Side-chain replacements in a nanobody designed against a Clostridium protein

The target was a recombinase zinc beta ribbon domain-containing protein from Clostridium, possibly a single domain of it, with the sequence: MNYNYLFTKLIKCYCGGNYRGKLERKVPSYICSKYSNYGSCTRRKVKEDLLLYYVERFCREQGITFEKNIYFIHEIVDIITVNEEGKTTIKYKNGEEQKIS

The starting binder was a nanobody (VHH) of 126 residues: QVQLQESGGGLVAAGGSLRLSCAASGNTSSILVMGWYRQAPGKERELVASILGRRTTAYADSVKGRFTISRDNAKNTVYLAMASLKPEDTAVYYCAASTSFRALVIGSGLSEWNYWGQGTQVTVSS

Here is the predicted structure of the unmutated complex.
């Protein structure tokens, strides 16, 4: 059975590629598909646990209960971007942003 | 601006069922949470049910198991299916919409809601 990646289709690279899920020793993370297929982008990995930490923190700040499932996460997260310098930003559907590293 | 139009209120016998609808129109793209409040004579307006997106719901304890909130695919119409109605469910029911995630939380307060409908009367006879 394939792992159901919680942030699937939400993570965009500055290079125009999408991040795709991968498992390393059963630990889920995301890597740019253009790097993983062609080596044509910088190898940058975003761990799912890091994204979860910040989304849960955002929920706490909003006063809402975090639910660890794909539907809840996709209802509150708009897009996640990784810029050329490797900085990751989570944009929420209410317009707020969280910058993470 | 957002306008909310309620429908489906009326008189129903105890134990009966009723389905309220609320359509949002106007600039609805910023709406995140929709919900239903009710106000009985002499009482404070209270949140009955709320929904974020199409699947994340919250209910007041007094209606859990009897009422179901749902939302259409376009997320601009919300429904309240009310079953096993009791005389104490008698109230004016108001549709509300919010641009804040905080509105999902039962007890978060009226100020979290940006838009309100005109209300529809539900009367449950014994």

Residues are numbered sequentially along each chain, not by an antibody scheme. All structures and binding effects described here came from computation, and none from experiment.

The site combined helical and loop segments of the target, and all three of the binder's complementarity-determining regions (CDRs) reached it. From CDR3, F101 lay among the target's helical residues F58, Q62 and I76 and its loop residues I64 and N94, while R102 hydrogen-bonded to the backbone of target Q62 and V105 rested on target I64. From CDR2, R55 and T56 met the target's helical aromatics Y71 and F72, respectively. From CDR1, L32 lay against the target's loop residues K93 and N94. Each variant carried one replacement in the binder and was compared with the running best, initially the starting design.

1. The replacement L32→F put an aromatic ring in place of the CDR1 leucine that lay against target K93 and N94. The modelled interaction became much weaker, and the starting design was retained. The variant could not be placed on the target with confidence, so it offered no contacts to interpret. A rigid, bulkier ring may have fitted this loop less well than leucine did.

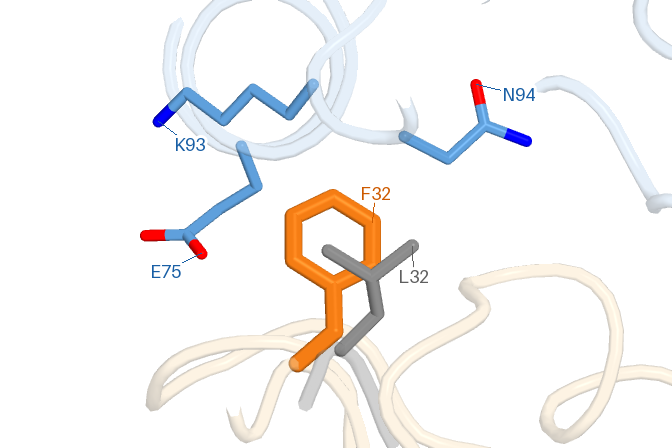
Close-up of L32→F, with the old side chain in gray, the new one in orange and target residues E75, K93 and N94 in blue. Each close-up shows one of several predicted models, with close polar atoms joined by dashes; the text counts only contacts that most of the models share.

2. In L32→K, the same leucine, in contact with target K93 and N94, gave way to a long, positively charged side chain. This was predicted to be strongly deleterious and was not kept. No reliable binding arrangement emerged. Repulsion from target K93 was conceivable, but since uncharged phenylalanine had also fared badly, the loss of leucine's fit was the simpler inference.

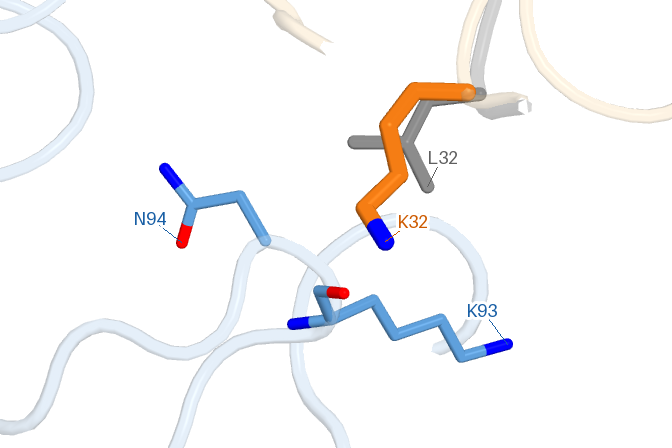
L32→K overlaid on the earlier design's pose, beside target K93 and N94.

3. F101→L exchanged the CDR3 ring that contacted target F58, Q62, I64, I76 and N94 for a smaller aliphatic group. The variant was a far poorer predicted binder than the starting design, which stayed in place. Its position on the target was uncertain. Leucine preserved hydrophobicity, which suggested that this partly nonpolar pocket also depended on the size and flat shape of the ring.

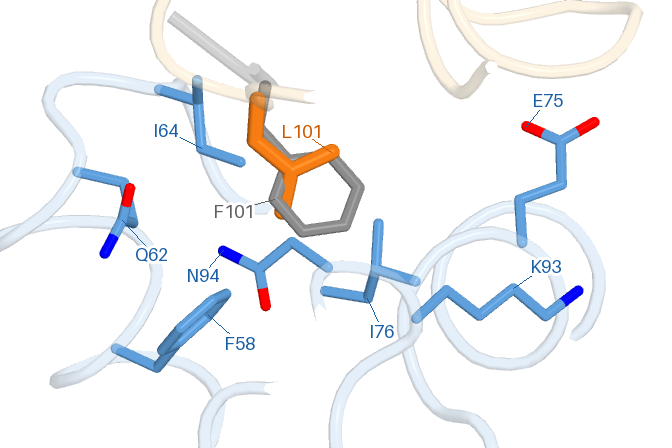
F101→L among target F58, Q62, I64, I76, K93 and N94.

4. F101→R introduced a flexible, charged side chain where phenylalanine had met target F58, Q62, I64, I76 and N94. The predicted effect was strongly negative, leaving the running best unchanged. The model found no convincing complex. Burying a charge among F58, I64 and I76 would be expected to cost hydration energy, in addition to the loss of the ring's packing.

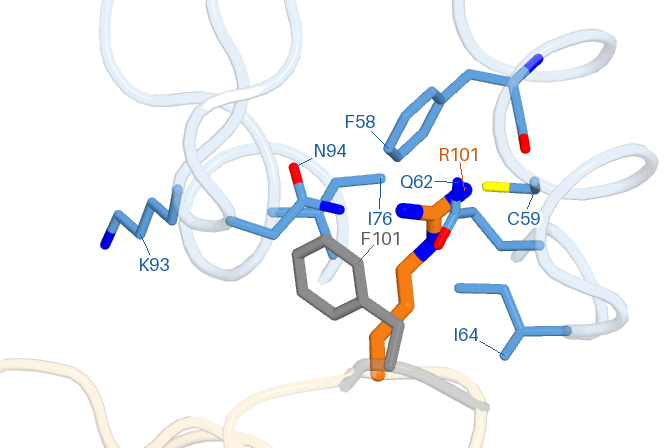
F101→R superimposed on the earlier design's pose, with target F58, Q62, I64, I76 and N94.

5. V105→T replaced one methyl group of the CDR3 valine, which rested on target I64, with a hydroxyl. The change was computed to be favorable, and this variant became the running best. In place of the contact with I64, T105 formed a hydrogen bond to the backbone of target G63. Threonine has nearly the shape of valine, so the gain probably came from offering a polar partner to an accessible loop backbone without adding bulk.

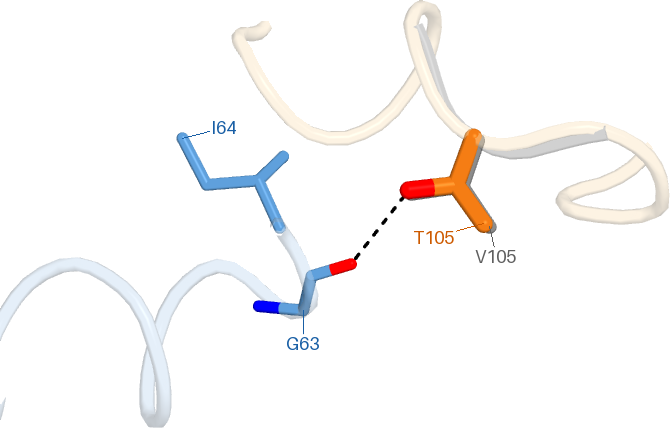
V105→T next to target G63 and I64.

6. G53→D added an acidic side chain at a CDR2 glycine that only grazed target E75, a residue on the helical stretch with Y71 and F72. The modelled interaction grew weaker, and glycine was retained. D53 and the binder's L52 both came to lie against E75, while F101 lost its contact with target Q62. The added contact placed like charges together, and the side chain may also have shifted the binder enough to disturb CDR3.

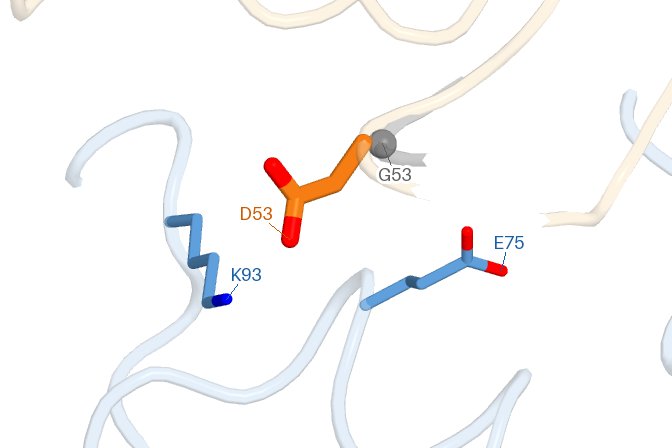
G53→D with target E75 and K93.

7. L52→D placed a carboxylate at a CDR2 position where leucine made only marginal contact with target F72, E75 and I76. The replacement was predicted to be highly deleterious and was discarded. No dependable model of the complex was obtained. A negative charge would be poorly matched to two hydrophobic residues and a glutamate, although leucine may also have helped to support the binder's own loop.

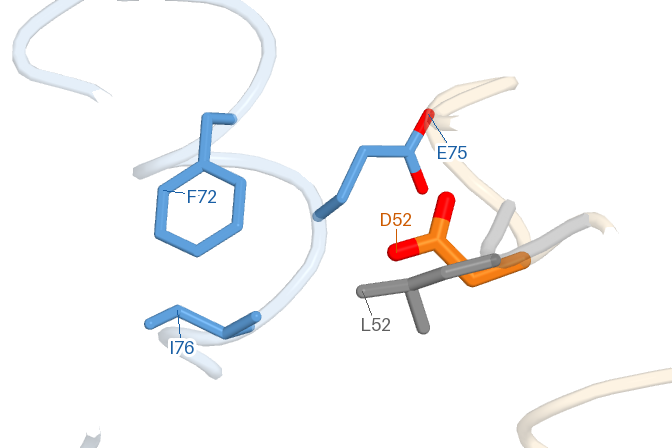
L52→D laid onto the earlier design's pose, near target F72, E75 and I76.

8. F101→A reduced to a methyl group the side chain that, in the running best, touched target F58, Q62, I64, I76, K93 and N94. This was computed to be very unfavorable, and phenylalanine stayed. The binder again had no well-defined placement. Alanine would have left the pocket largely empty, consistent with the ring serving as an anchor between the target's helices and loops.

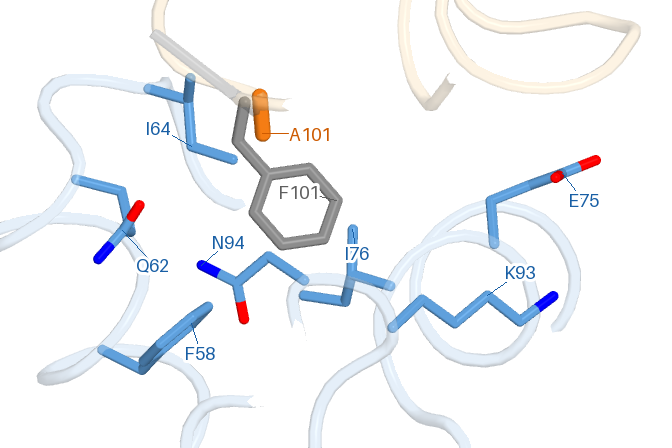
F101→A shown on the earlier design's pose, among target F58, Q62, I64, I76, K93 and N94.

9. R55→L substituted a nonpolar side chain for the CDR2 arginine that lay on target Y71. The result was a poorer predicted binder, which was not carried forward. L55 still touched Y71, and its backbone gained a hydrogen bond to target E75, so the contacts alone did not explain the decline. Possibly a side chain with no hydrogen-bond donor was a poor neighbor for the glutamate.

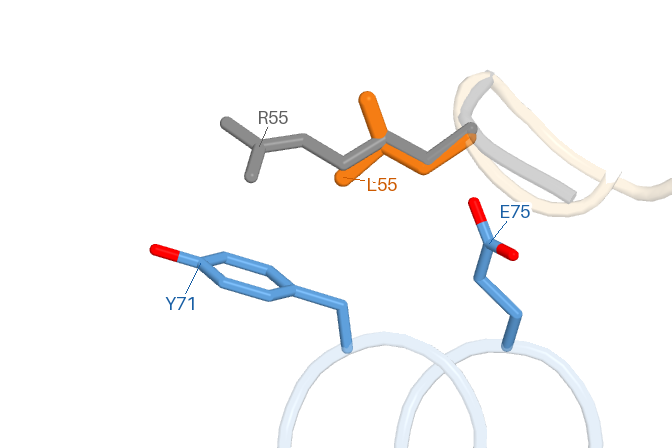
R55→L beside target Y71 and E75.

10. R55→H put a compact imidazole ring in place of the same arginine, whose contact was with target Y71. The modelled interaction became stronger, and the variant, now carrying both H55 and T105, took over as the running best. H55 lay against both Y71 and E75 of the target and hydrogen-bonded to E75 through its side chain and its backbone. Elsewhere in CDR2, L52 came into contact with E75 and the backbone of T56 gained a hydrogen bond to it. Histidine appeared to suit both neighbors, presenting a flat surface to the tyrosine and a donor to the glutamate. Leucine had also made the backbone bond, which pointed to the polar ring as the important difference.

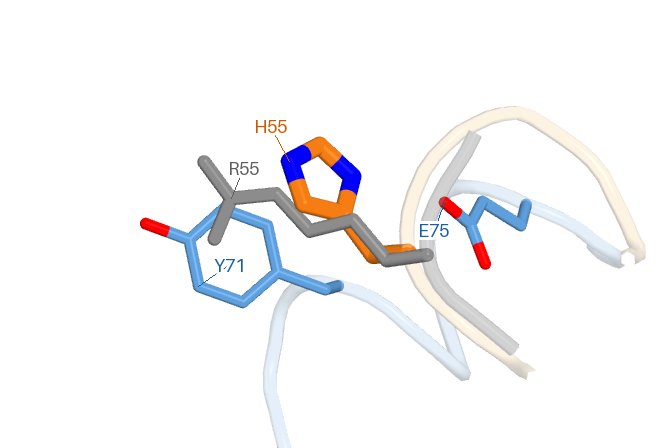
R55→H with target Y71 and E75.

11. G53→L placed a large nonpolar side chain at the glycine that lightly brushed target E75. The predicted effect was negative, and the running best stood. L53 reached target E75 and K93, but the side-chain hydrogen bond from the binder's H55 to E75 disappeared. Both acidic and nonpolar replacements had now added contact here while costing an interaction elsewhere, suggesting that the loop needed glycine's small size or backbone freedom.

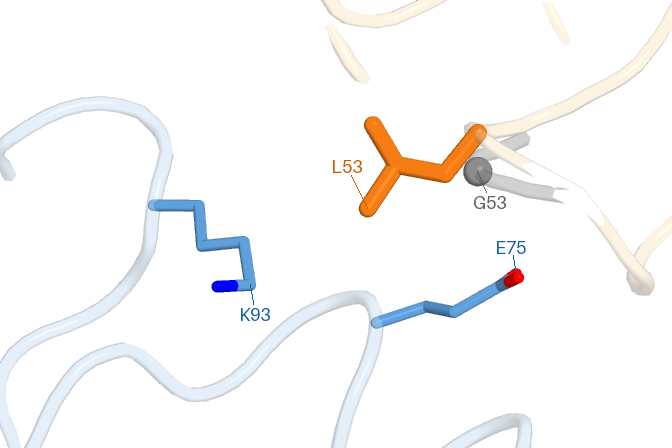
G53→L alongside target E75 and K93.

12. L32→V shortened the leucine against target K93 and N94 while keeping it aliphatic. It was computed to be unfavorable, so leucine was kept. V32 touched the same target residues, but the binder's L52 lost contact with E75, and R102 lost its hydrogen bonds to the backbone of target E61 and Q62. These distant losses suggested that the length of leucine helped to set how the whole binder sat on the target.

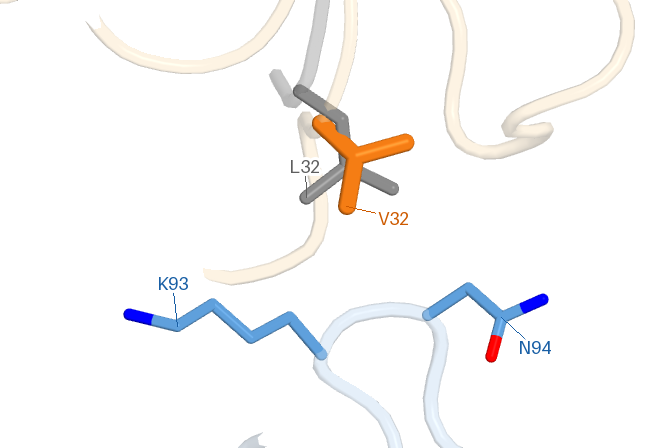
L32→V against target K93 and N94.

13. F101→I introduced a β-branched hydrophobic residue in place of the ring contacting target F58, Q62, I64, I76, K93 and N94. The modelled interaction weakened greatly, and the replacement was dropped. I101 still reached F58, I64, I76 and N94 but no longer Q62 or K93, and the binder's L52 lost its contact with target E75. Isoleucine seemed able to meet the hydrophobic part of the pocket without spanning it as phenylalanine did.

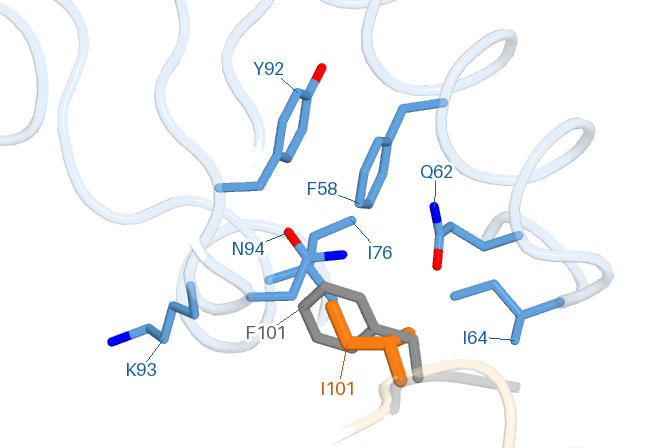
F101→I among target F58, Q62, I64, I76, Y92, K93 and N94.

14. L32→E placed a negative charge at the CDR1 position touching target K93 and N94. The variant was a much poorer predicted binder and did not displace the running best. Its mode of binding could not be established with confidence. Although glutamate might in principle pair with K93, both charges had fared badly here, which implied that nonpolar packing of the right shape mattered more than charge pairing.

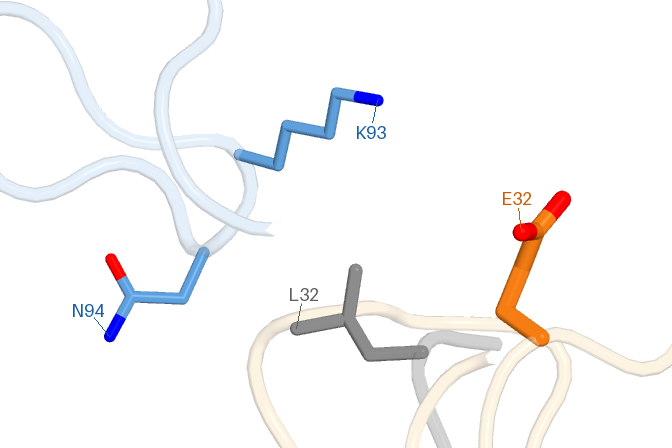
L32→E with target K93 and N94.

15. T56→V removed the hydroxyl from a CDR2 threonine that rested on target F72 and hydrogen-bonded to target E75 through both side chain and backbone. The replacement was predicted to be roughly neutral, and threonine was retained. V56 lay against F72 and E75 without either hydrogen bond, and the binder's H55 no longer packed against E75. Nonpolar contact may have offset these losses, or the bonds may have contributed little once the cost of shedding water was paid.

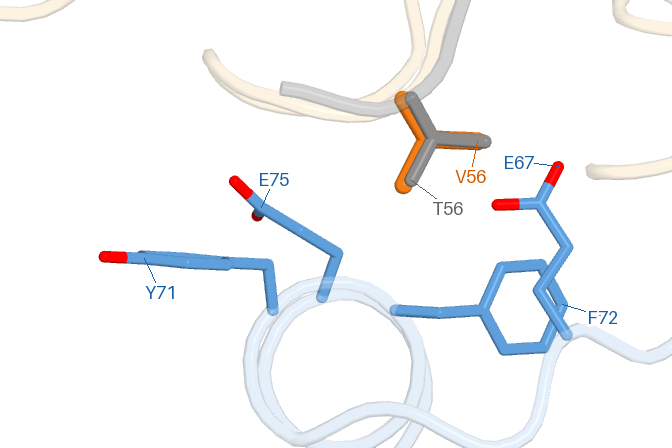
T56→V near target E67, Y71, F72 and E75.

16. R54→K exchanged one basic residue for another at a CDR2 position whose backbone hydrogen-bonded to target E75. Predicted binding was essentially unchanged, and arginine stayed. K54 made the same backbone bond. The tolerance was understandable, since that interaction did not use the side chain and the positive charge was conserved.

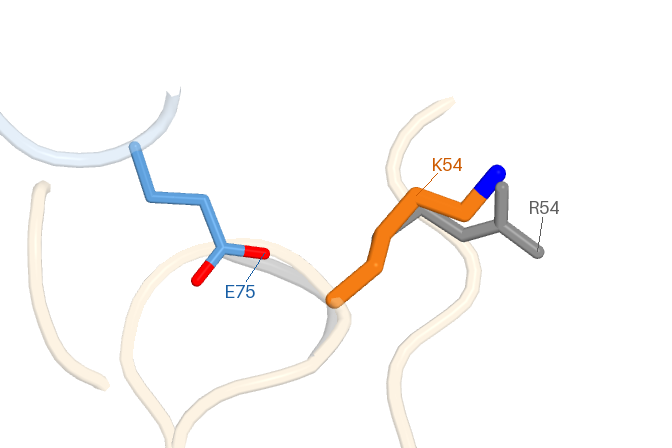
R54→K beside target E75.

17. F101→W enlarged the aromatic side chain that sat among target F58, Q62, I64, I76, K93 and N94. The predicted effect was strongly negative, and the running best was unaltered. No trustworthy arrangement of the complex was found. The indole was probably too large for the pocket, which, together with the smaller replacements, suggested a close match to phenylalanine in both size and shape.

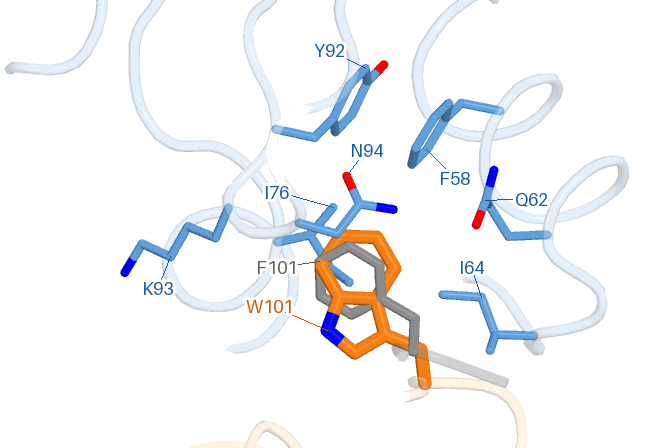
F101→W with target F58, Q62, I64, I76, Y92, K93 and N94.

The best design overall was variant 10, which combined V105→T and R55→H. It was a far better predicted binder than the starting design, although its interface was modelled with only moderate confidence. Its sequence was: QVQLQESGGGLVAAGGSLRLSCAASGNTSSILVMGWYRQAPGKERELVASILGRHTTAYADSVKGRFTISRDNAKNTVYLAMASLKPEDTAVYYCAASTSFRALTIGSGLSEWNYWGQGTQVTVSS

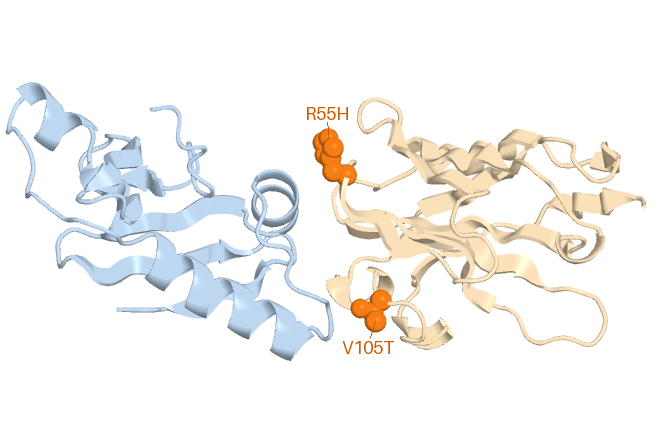
The whole final complex, with the target in pale blue, the binder in pale orange and the side chains that differ from the start as orange spheres.

Taken together, the predictions favored a binder anchored by phenylalanine at position 101, in the target pocket formed by F58, Q62, I64, I76, K93 and N94, and supported by leucine at position 32 against target K93 and N94. Around these, they favored well-placed polar groups: threonine at 105 for the backbone of target G63, and histidine at 55 for target Y71 and E75. E75 was the focus of CDR2, accepting backbone hydrogen bonds from binder residues 54, 55 and 56. Position 54 tolerated either arginine or lysine, and position 56, on target F72, either threonine or valine. The binder's R102 bonded to the backbone of target E61 and Q62 but was never varied, so its contribution remained untested. The predictions argued against smaller, larger or charged side chains at 32 and 101, an acidic residue in place of L52, added bulk at G53, and a purely nonpolar residue such as leucine at 55.